User: This site on the bacterial protein IacB mixes aromatic side chains with acidic ones, so a nanobody has to cover greasy surface without stranding charges. The target sequence is: MAVDFVPPEVPKPYRAILLGAATNGWFEASDEERREKVLPRFRQMIDEWKGMGAKVLATLDDDLFMVGQPGAPDFTWYLIFEIPSLEALAAMIQCLRKTVDGVRLDRYIRIEARLGRPFFLLESH

The starting nanobody, numbered sequentially like the target, is: QVQLVETGGGLVQPGGSLRLSCTASGFIYINSDMTWYRQAPGKQRELVAVIRSRSGSTNYTDSVRGRFTISRDNTKNMVYLQMNSLKPEDTAVYYCNVKWNFSWGQGTQVTVSS

A model of the two together, with the target as the first chain:
Amino acid sequence: MAVDFVPPEVPKPYRAILLGAATNGWFEASDEERREKVLPRFRQMIDEWKGMGAKVLATLDDDLFMVGQPGAPDFTWYLIFEIPSLEALAAMIQCLRKTVDGVRLDRYIRIEARLGRPFFLLESH
Amino acid sequence: QVQLVETGGGLVQPGGSLRLSCTASGFIYINSDMTWYRQAPGKQRELVAVIRSRSGSTNYTDSVRGRFTISRDNTKNMVYLQMNSLKPEDTAVYYCNVKWNFSWGQGTQVTVSS
């Protein structure tokens, strides 16, 4: 007899950290392309994410200094969201691959996402 | 607000060498990707070299690969461009930059001629 698998219910909302880096495409782009096309599309994508129910919890531009052993990929900015569903996170990441007004963001930035729960030791409840 | 100061340019003969330096005033930018660009008269500013913040990996435009070396000294908050085997086509104003910055410094003139 086959056993039906039902995924465990994970309480909502979820917390995600997006780790970001510039690609060679960003560095090769002109000032005009970066300022007039890429950054506006990036901002527009953030607004689209908010329309999907994502709420910005924190942002970090990782540019001052580092303590500890380096070994991570070359991520230099981080966005932390509260998100309503796993499907929302997938849709958010797919926005990087859309071409809007001739701009496709994954040519200029790379994002990796981690999905998790609030840190058990420090969150109130 | 970042203020960038490039130094070390000058007039050199073909085959010569120069070392450019970049100082960023303001914050310490140990964890920023750092870059060199150049702009020849009548041309668009072009990427020359990148050094990544954490890995220290480098990338170069094809025309300078093997001749130019980007490096950084985080203890001094300095970025360097060592330029060897200089050619007349390397004549340009050279600029450094950091991620997200659109405020360019004055640059430093490199002129390669006999």

How do the two meet?

Reply: The binder surrounds the target's helical Phe27 and reaches toward loops bearing the target's Asp62 and Asp74. All structures and outcomes here are computed, not measured. Each mutant is compared with the working design, the best so far.

User: Evaluate p.Phe27Leu in the binder's CDR1.

Reply: It probably matches the starting design, which stays. The binder's Phe27 rests against target Leu64, whereas leucine only grazes it, so that contact seems to contribute little.

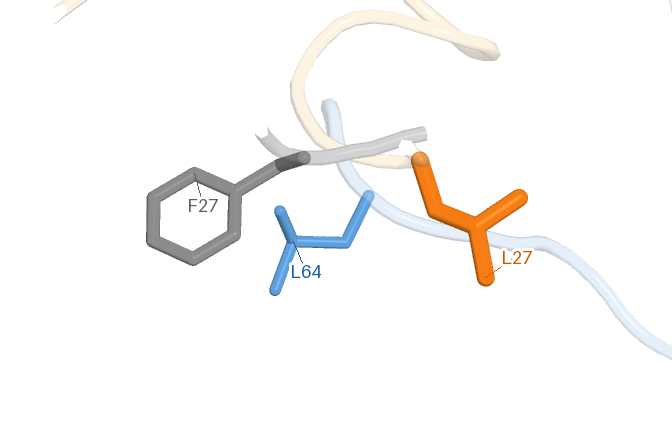
The binder's p.Phe27Leu beside target Leu64, with the old side chain gray, the new one orange and target residues blue. Dashes in these pictures mark polar contacts in a single prediction; the text follows the consensus of the predictions, so the two can differ.

User: If we swap in p.Ser57Val, does the binder hold on any differently?

Reply: Not really; the prediction is about the same, and serine stays. This CDR2 residue only brushes target Asp74, and valine makes no lasting contact, so little appears to be at stake.

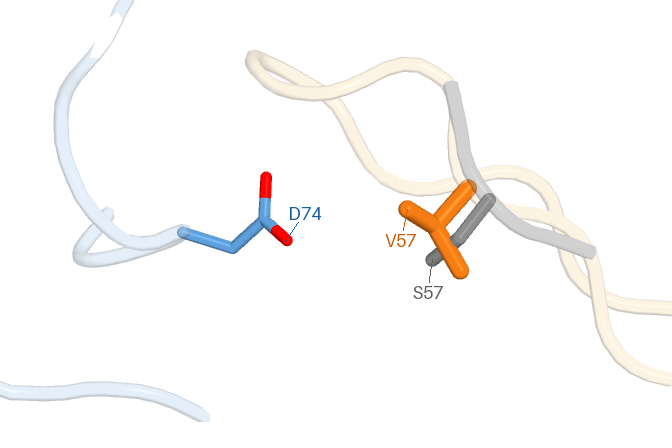
The replacement p.Ser57Val near target Asp74.

User: Does p.Val50Trp + p.Ser55Asn strengthen binding?

Reply: No, predicted binding gets weaker, and both are dropped. In CDR2, tryptophan keeps valine's contact with target Phe27 and adds a hydrogen bond to target Asn24. Asparagine, however, loses Ser55's hydrogen bonds to target Asp74. That loss may matter, despite a new salt bridge from binder Arg52 to the same aspartate, but either replacement could be responsible.

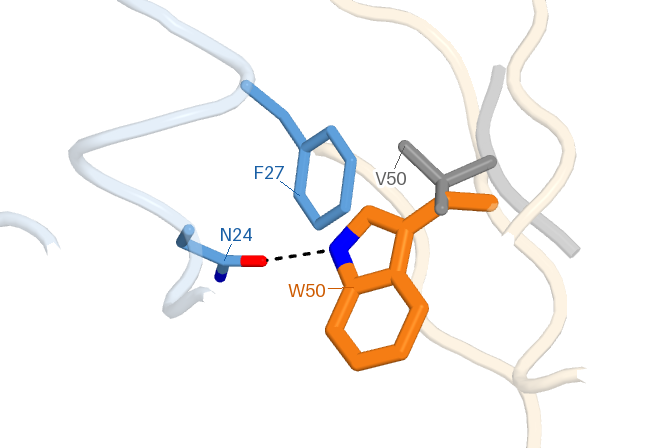
The replacement p.Val50Trp with target Asn24 and Phe27.

User: Explain what p.Tyr29Lys + p.Asn59His does.

Reply: It is predicted to enhance binding, and both enter the working design. In CDR2, Asn59 hardly reaches target Asn24, while histidine lies against it and hydrogen-bonds to target Glu28. CDR1 position 29 only skims the target loop around Asp63 with either side chain, though binder Ile28 gains contact with that loop and Ile30 loses it. Histidine offers the more visible explanation, but its share is not isolated.

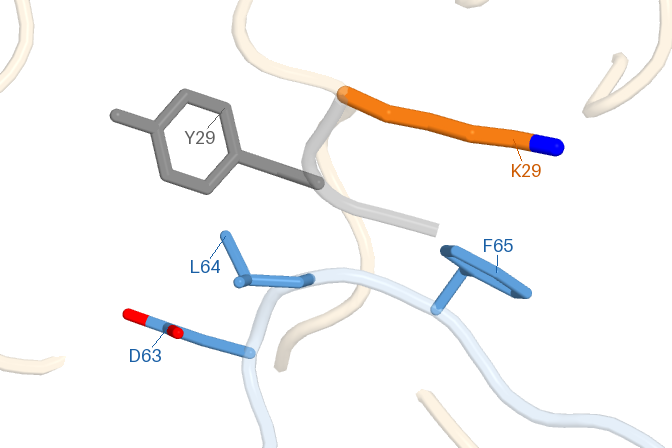
The replacement p.Tyr29Lys near target Asp63, Leu64 and Phe65.

User: How does p.Lys99Leu compare with the working design?

Reply: It probably outperforms it, and Leu99 is carried forward. In CDR3, lysine forms a salt bridge with target Asp61 and a hydrogen bond to target Thr76. Leucine gives those up and nestles against target Trp26 and Phe27. A nonpolar side chain plausibly suits these rings better, since burying a charge means stripping away its water, a cost a salt bridge may not repay.

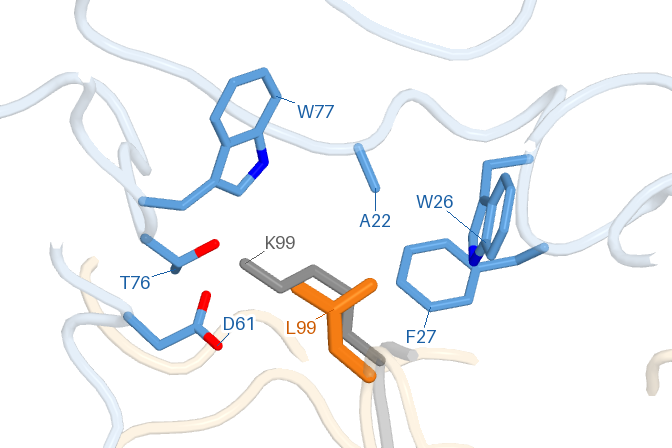
The replacement p.Lys99Leu among target Ala22, Trp26, Phe27, Asp61, Thr76 and Trp77.

User: With p.Arg52Leu, does the grip change?

Reply: Yes, the modelled hold is far weaker, so arginine stays. In CDR2, Arg52 hydrogen-bonds to target Asn24 and the backbone of target Ala22 while lying against target Phe27 and Asp74. Leucine keeps the packing but cannot make those bonds, which suggests that the polar tip is important.

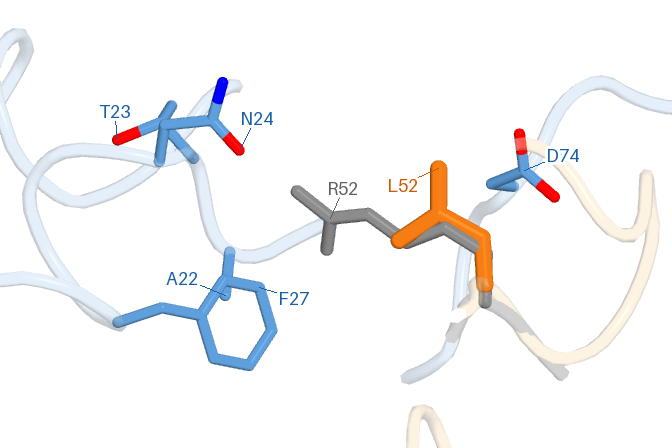
The replacement p.Arg52Leu with target Ala22, Asn24, Phe27 and Asp74.

User: Does p.Ser55Asn + p.Leu99Met tighten binding?

Reply: No, binding is expected to weaken, and neither is kept. Methionine retains leucine's aromatic neighbors and also reaches target Ala22, while Asn55 again forfeits the hydrogen bonds to target Asp74. Both mutants carrying Asn55 fare worse, which casts suspicion on it, although it never appears alone.

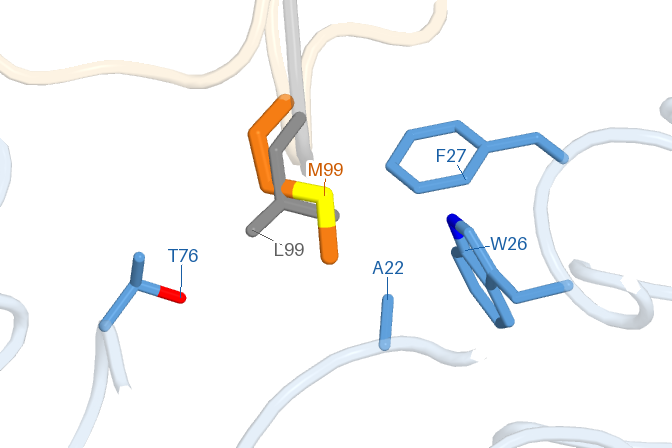
The replacement p.Leu99Met with target Ala22, Trp26, Phe27 and Thr76.

User: What does p.Ser55Arg + p.Trp100Arg do?

Reply: It is predicted to impair binding, so the working design stands. Arg55 keeps a backbone hydrogen bond to target Asp74 but lacks the one from serine's hydroxyl. In CDR3, Trp100 contacts target Trp26 and Trp77; arginine loses Trp77 and forms a salt bridge with target Asp61. The new charge pair apparently fails to offset the combined losses.

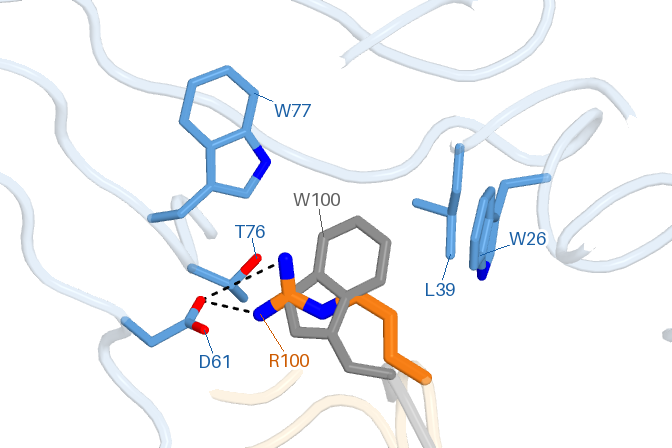
The replacement p.Trp100Arg with target Trp26, Leu39, Asp61, Thr76 and Trp77.

User: Evaluate p.Arg52Leu + p.Phe102Tyr.

Reply: It probably underperforms the working design by a wide margin, and both are dropped. Leu52 again lacks arginine's hydrogen bonds. In CDR3, Phe102 touches target Trp26, Arg35 and Leu39, whereas tyrosine retains only Leu39. Because Leu52 alone already causes a large decline, tyrosine's own effect is unclear.

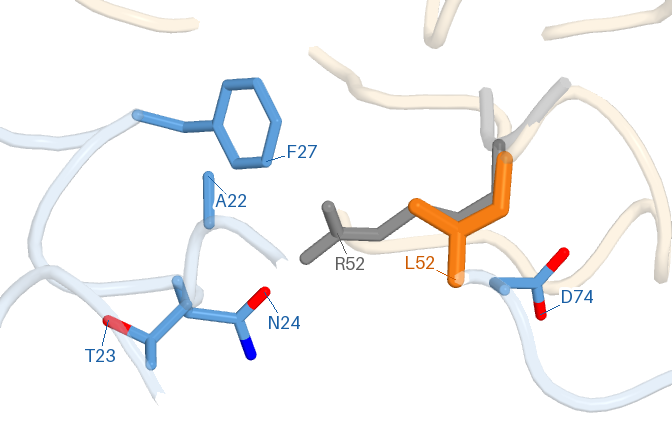
The replacement p.Arg52Leu with target Ala22, Asn24, Phe27 and Asp74.

User: If we swap in p.Ile28Thr + p.Ser32Asn, is the hold any different?

Reply: Yes, it is predicted to hold on better, and both CDR1 replacements join the working design. Ile28 only grazes target Leu64, and threonine has no persistent contact. Ser32 just brushes target Asp63, while the longer asparagine settles against target Thr76, as binder Arg54 now does too. Closer packing there may explain the gain, though this pair alone cannot assign credit.

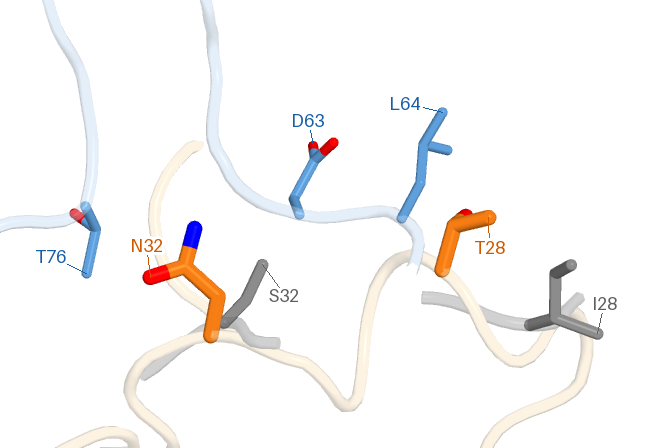
The replacements p.Ser32Asn and p.Ile28Thr near target Asp63, Leu64 and Thr76.

User: Does p.Thr28Leu + p.Asn31Phe strengthen binding?

Reply: No, computed binding stays about the same, and neither is adopted. Leu28 reaches target Leu64. Phe31 exchanges asparagine's packing against target Asp63 for a backbone hydrogen bond to it, and meets target Leu64 and Phe65. The added nonpolar contact along this loop brings no evident benefit.

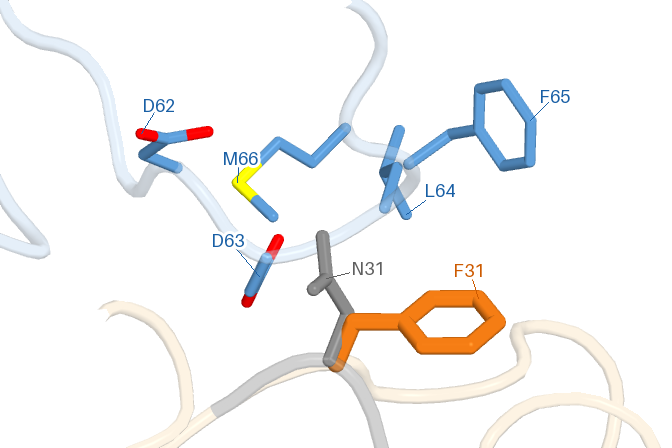
The replacement p.Asn31Phe along the target loop from Asp62 to Met66.

User: Explain the effect of p.Lys29Phe + p.Arg54Gln.

Reply: It is predicted to impair binding severely, so both are discarded. Lys29 hardly meets the target, and phenylalanine finds no stable contact. In CDR2, Arg54 forms a salt bridge with target Asp62; neutral glutamine loses it and shifts toward target Pro70 and Gly71. The missing charge is a plausible cause, though Phe29 may contribute.

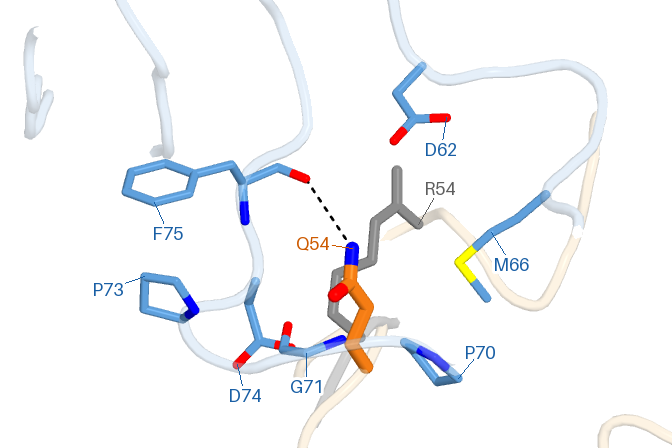
The replacement p.Arg54Gln with target Asp62, Met66, Pro70, Gly71, Asp74 and Phe75.

User: How does p.Asn32Ser + p.His59Asn measure up?

Reply: It probably underperforms, so Asn32 and His59 remain. Restoring the starting residues loosens the contact with target Thr76 and removes histidine's hydrogen bonds to target Asn24 and Glu28. At least one of the two retained residues therefore seems useful.

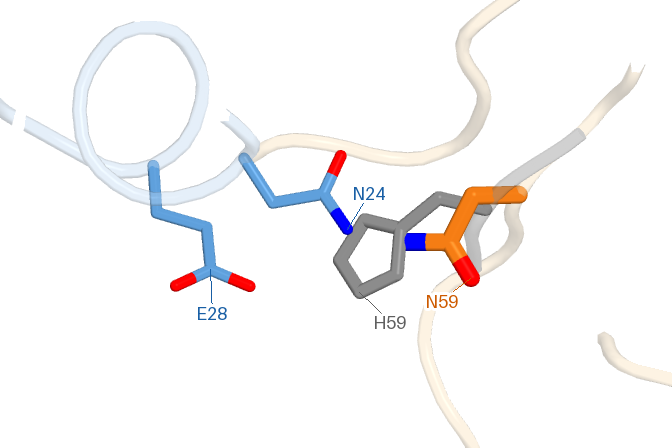
The replacement p.His59Asn with target Asn24 and Glu28.

User: Does the binder hold on differently with p.Arg54Lys?

Reply: Not really; the modelled hold is similar, and arginine stays. Lysine preserves the salt bridge with target Asp62 while giving up arginine's hydrogen bonds to the target backbone and its contacts with target Met66 and Thr76. Alongside the glutamine mutant, this suggests that positive charge matters more here than exact shape.

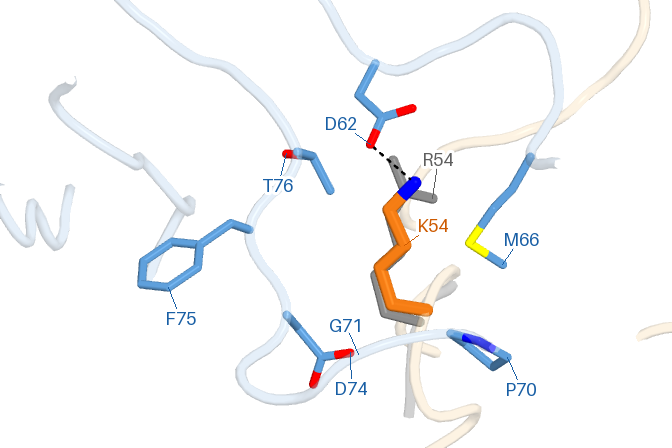
The replacement p.Arg54Lys with target Asp62, Met66, Asp74, Phe75 and Thr76.

User: Does p.Ser53Ile improve binding?

Reply: No, predicted binding is about level, and serine remains. Either side chain at this CDR2 position only skims target Thr76, so the extra bulk seems to find little to grip.

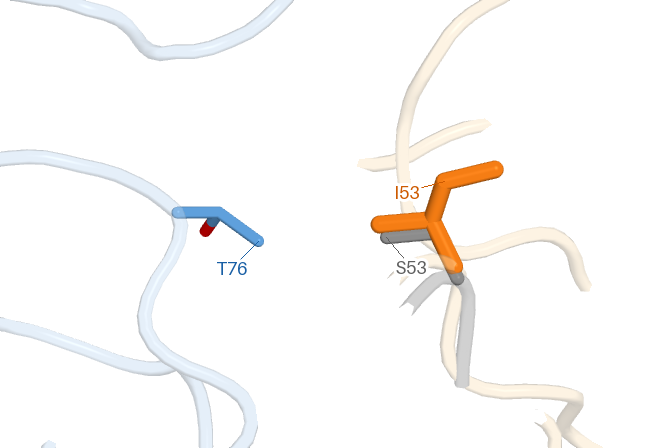
The replacement p.Ser53Ile near target Thr76.

User: Explain what p.Thr28Ile does.

Reply: It leaves predicted binding essentially unchanged, and threonine stays. Neither residue keeps a contact with the target. Since this undoes half of the earlier p.Ile28Thr + p.Ser32Asn pair at no clear cost, Asn32 is the likely source of that gain.

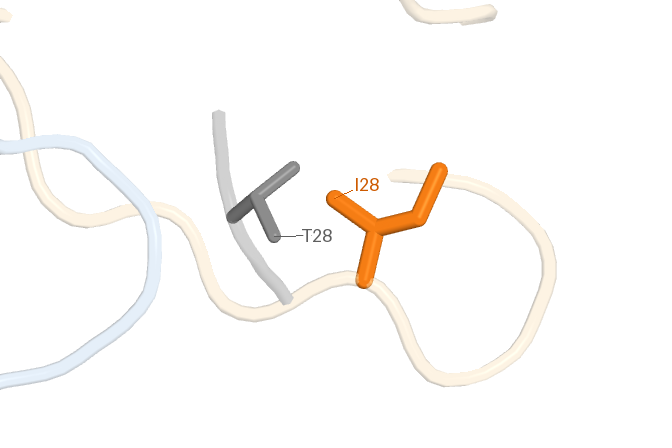
The replacement p.Thr28Ile, with the old binder laid onto the new pose and no target residue close enough to draw.

User: Evaluate p.Asp33Tyr against the working design.

Reply: It probably falls far short, and aspartate is retained. In CDR1, Asp33 lies against target Phe27. Tyrosine keeps that contact and adds hydrogen bonds to the backbone of target Ala22 and Asp74. However, binder Arg52 loses its own bond to target Ala22, and binder Arg54 loses its bond to the backbone of target Asp62. The large ring may be crowding out useful neighbors.

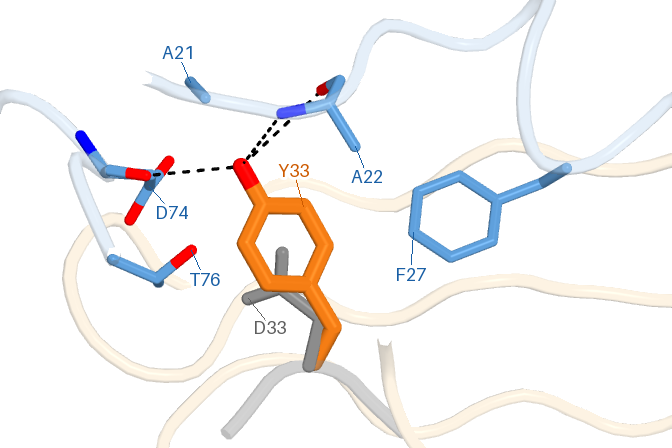
The replacement p.Asp33Tyr with target Ala21, Ala22, Phe27, Asp74 and Thr76.

User: If we swap in p.Arg52Asn, does the hold change?

Reply: Yes, it is expected to lose much of its hold, so Arg52 stays. Asparagine hydrogen-bonds to the backbone of target Asp74 but no longer engages target Ala22, Asn24 or Phe27. Taken with the leucine result, this suggests that the position needs arginine's reach and charged, hydrogen-bonding tip together.

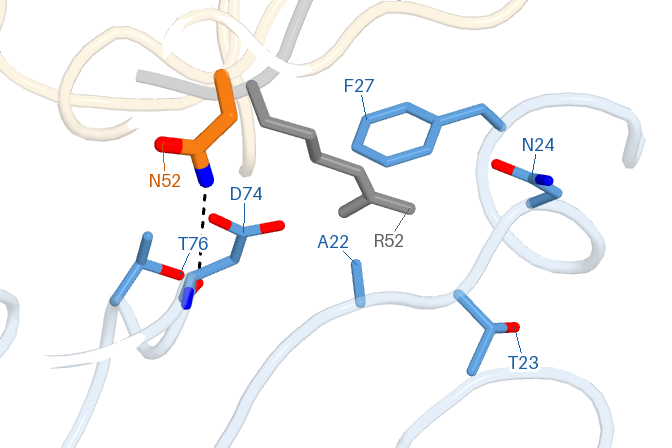
The replacement p.Arg52Asn with target Ala22, Asn24, Phe27, Asp74 and Thr76.

User: Does p.Leu99Tyr + p.Phe102Arg strengthen binding?

Reply: No, predicted binding gets far weaker, and neither is kept. Both side chains turn to target Asp61, tyrosine with a hydrogen bond and arginine with a salt bridge. They abandon the contacts that Leu99 and Phe102 make around target Trp26. Trading that nonpolar cover for polar bonds seems costly, though the two effects cannot be separated.

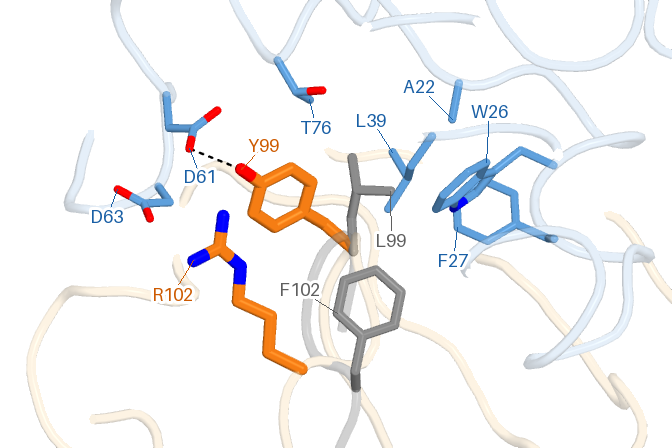
The replacements p.Leu99Tyr and p.Phe102Arg with target Ala22, Trp26, Phe27, Leu39 and Asp61.

User: Which design comes out best overall?

Reply: The one carrying p.Ile28Thr + p.Tyr29Lys + p.Ser32Asn + p.Asn59His + p.Lys99Leu. It is predicted to bind far better than the start, with a confidently modelled interface. Its sequence is: QVQLVETGGGLVQPGGSLRLSCTASGFTKINNDMTWYRQAPGKQRELVAVIRSRSGSTHYTDSVRGRFTISRDNTKNMVYLQMNSLKPEDTAVYYCNVLWNFSWGQGTQVTVSS

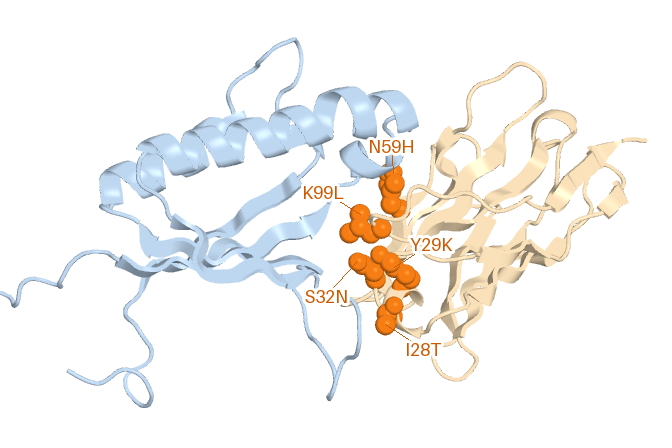
The whole final complex, with the target pale blue, the binder pale orange and side chains that differ from the start as orange spheres.

User: What does this target want from a binder?

Reply: The predictions favor nonpolar cover for the target's Trp26, Phe27, Leu39 and Trp77, supplied by binder Leu99, Trp100 and Phe102, with leucine at 99 the best supported. In CDR2, they favor arginine at 52 reaching target Ala22 and Asn24, and a positive side chain at 54 facing target Asp62. Asparagine at 32 suits target Thr76. With less certainty, serine at 55 suits target Asp74, and histidine at 59 suits target Asn24 and Glu28. The binder's framework Tyr37, Arg45, Leu47 and Trp104 also contact the target's helical face, but are untested.

The predictions argue against shortening Arg52, putting a bulky ring at 33, or sacrificing CDR3 packing for bonds to target Asp61. The replacements tried at binder positions 27, 28, 31, 53 and 57 offer little, and more contacts alone do not mean stronger predicted binding.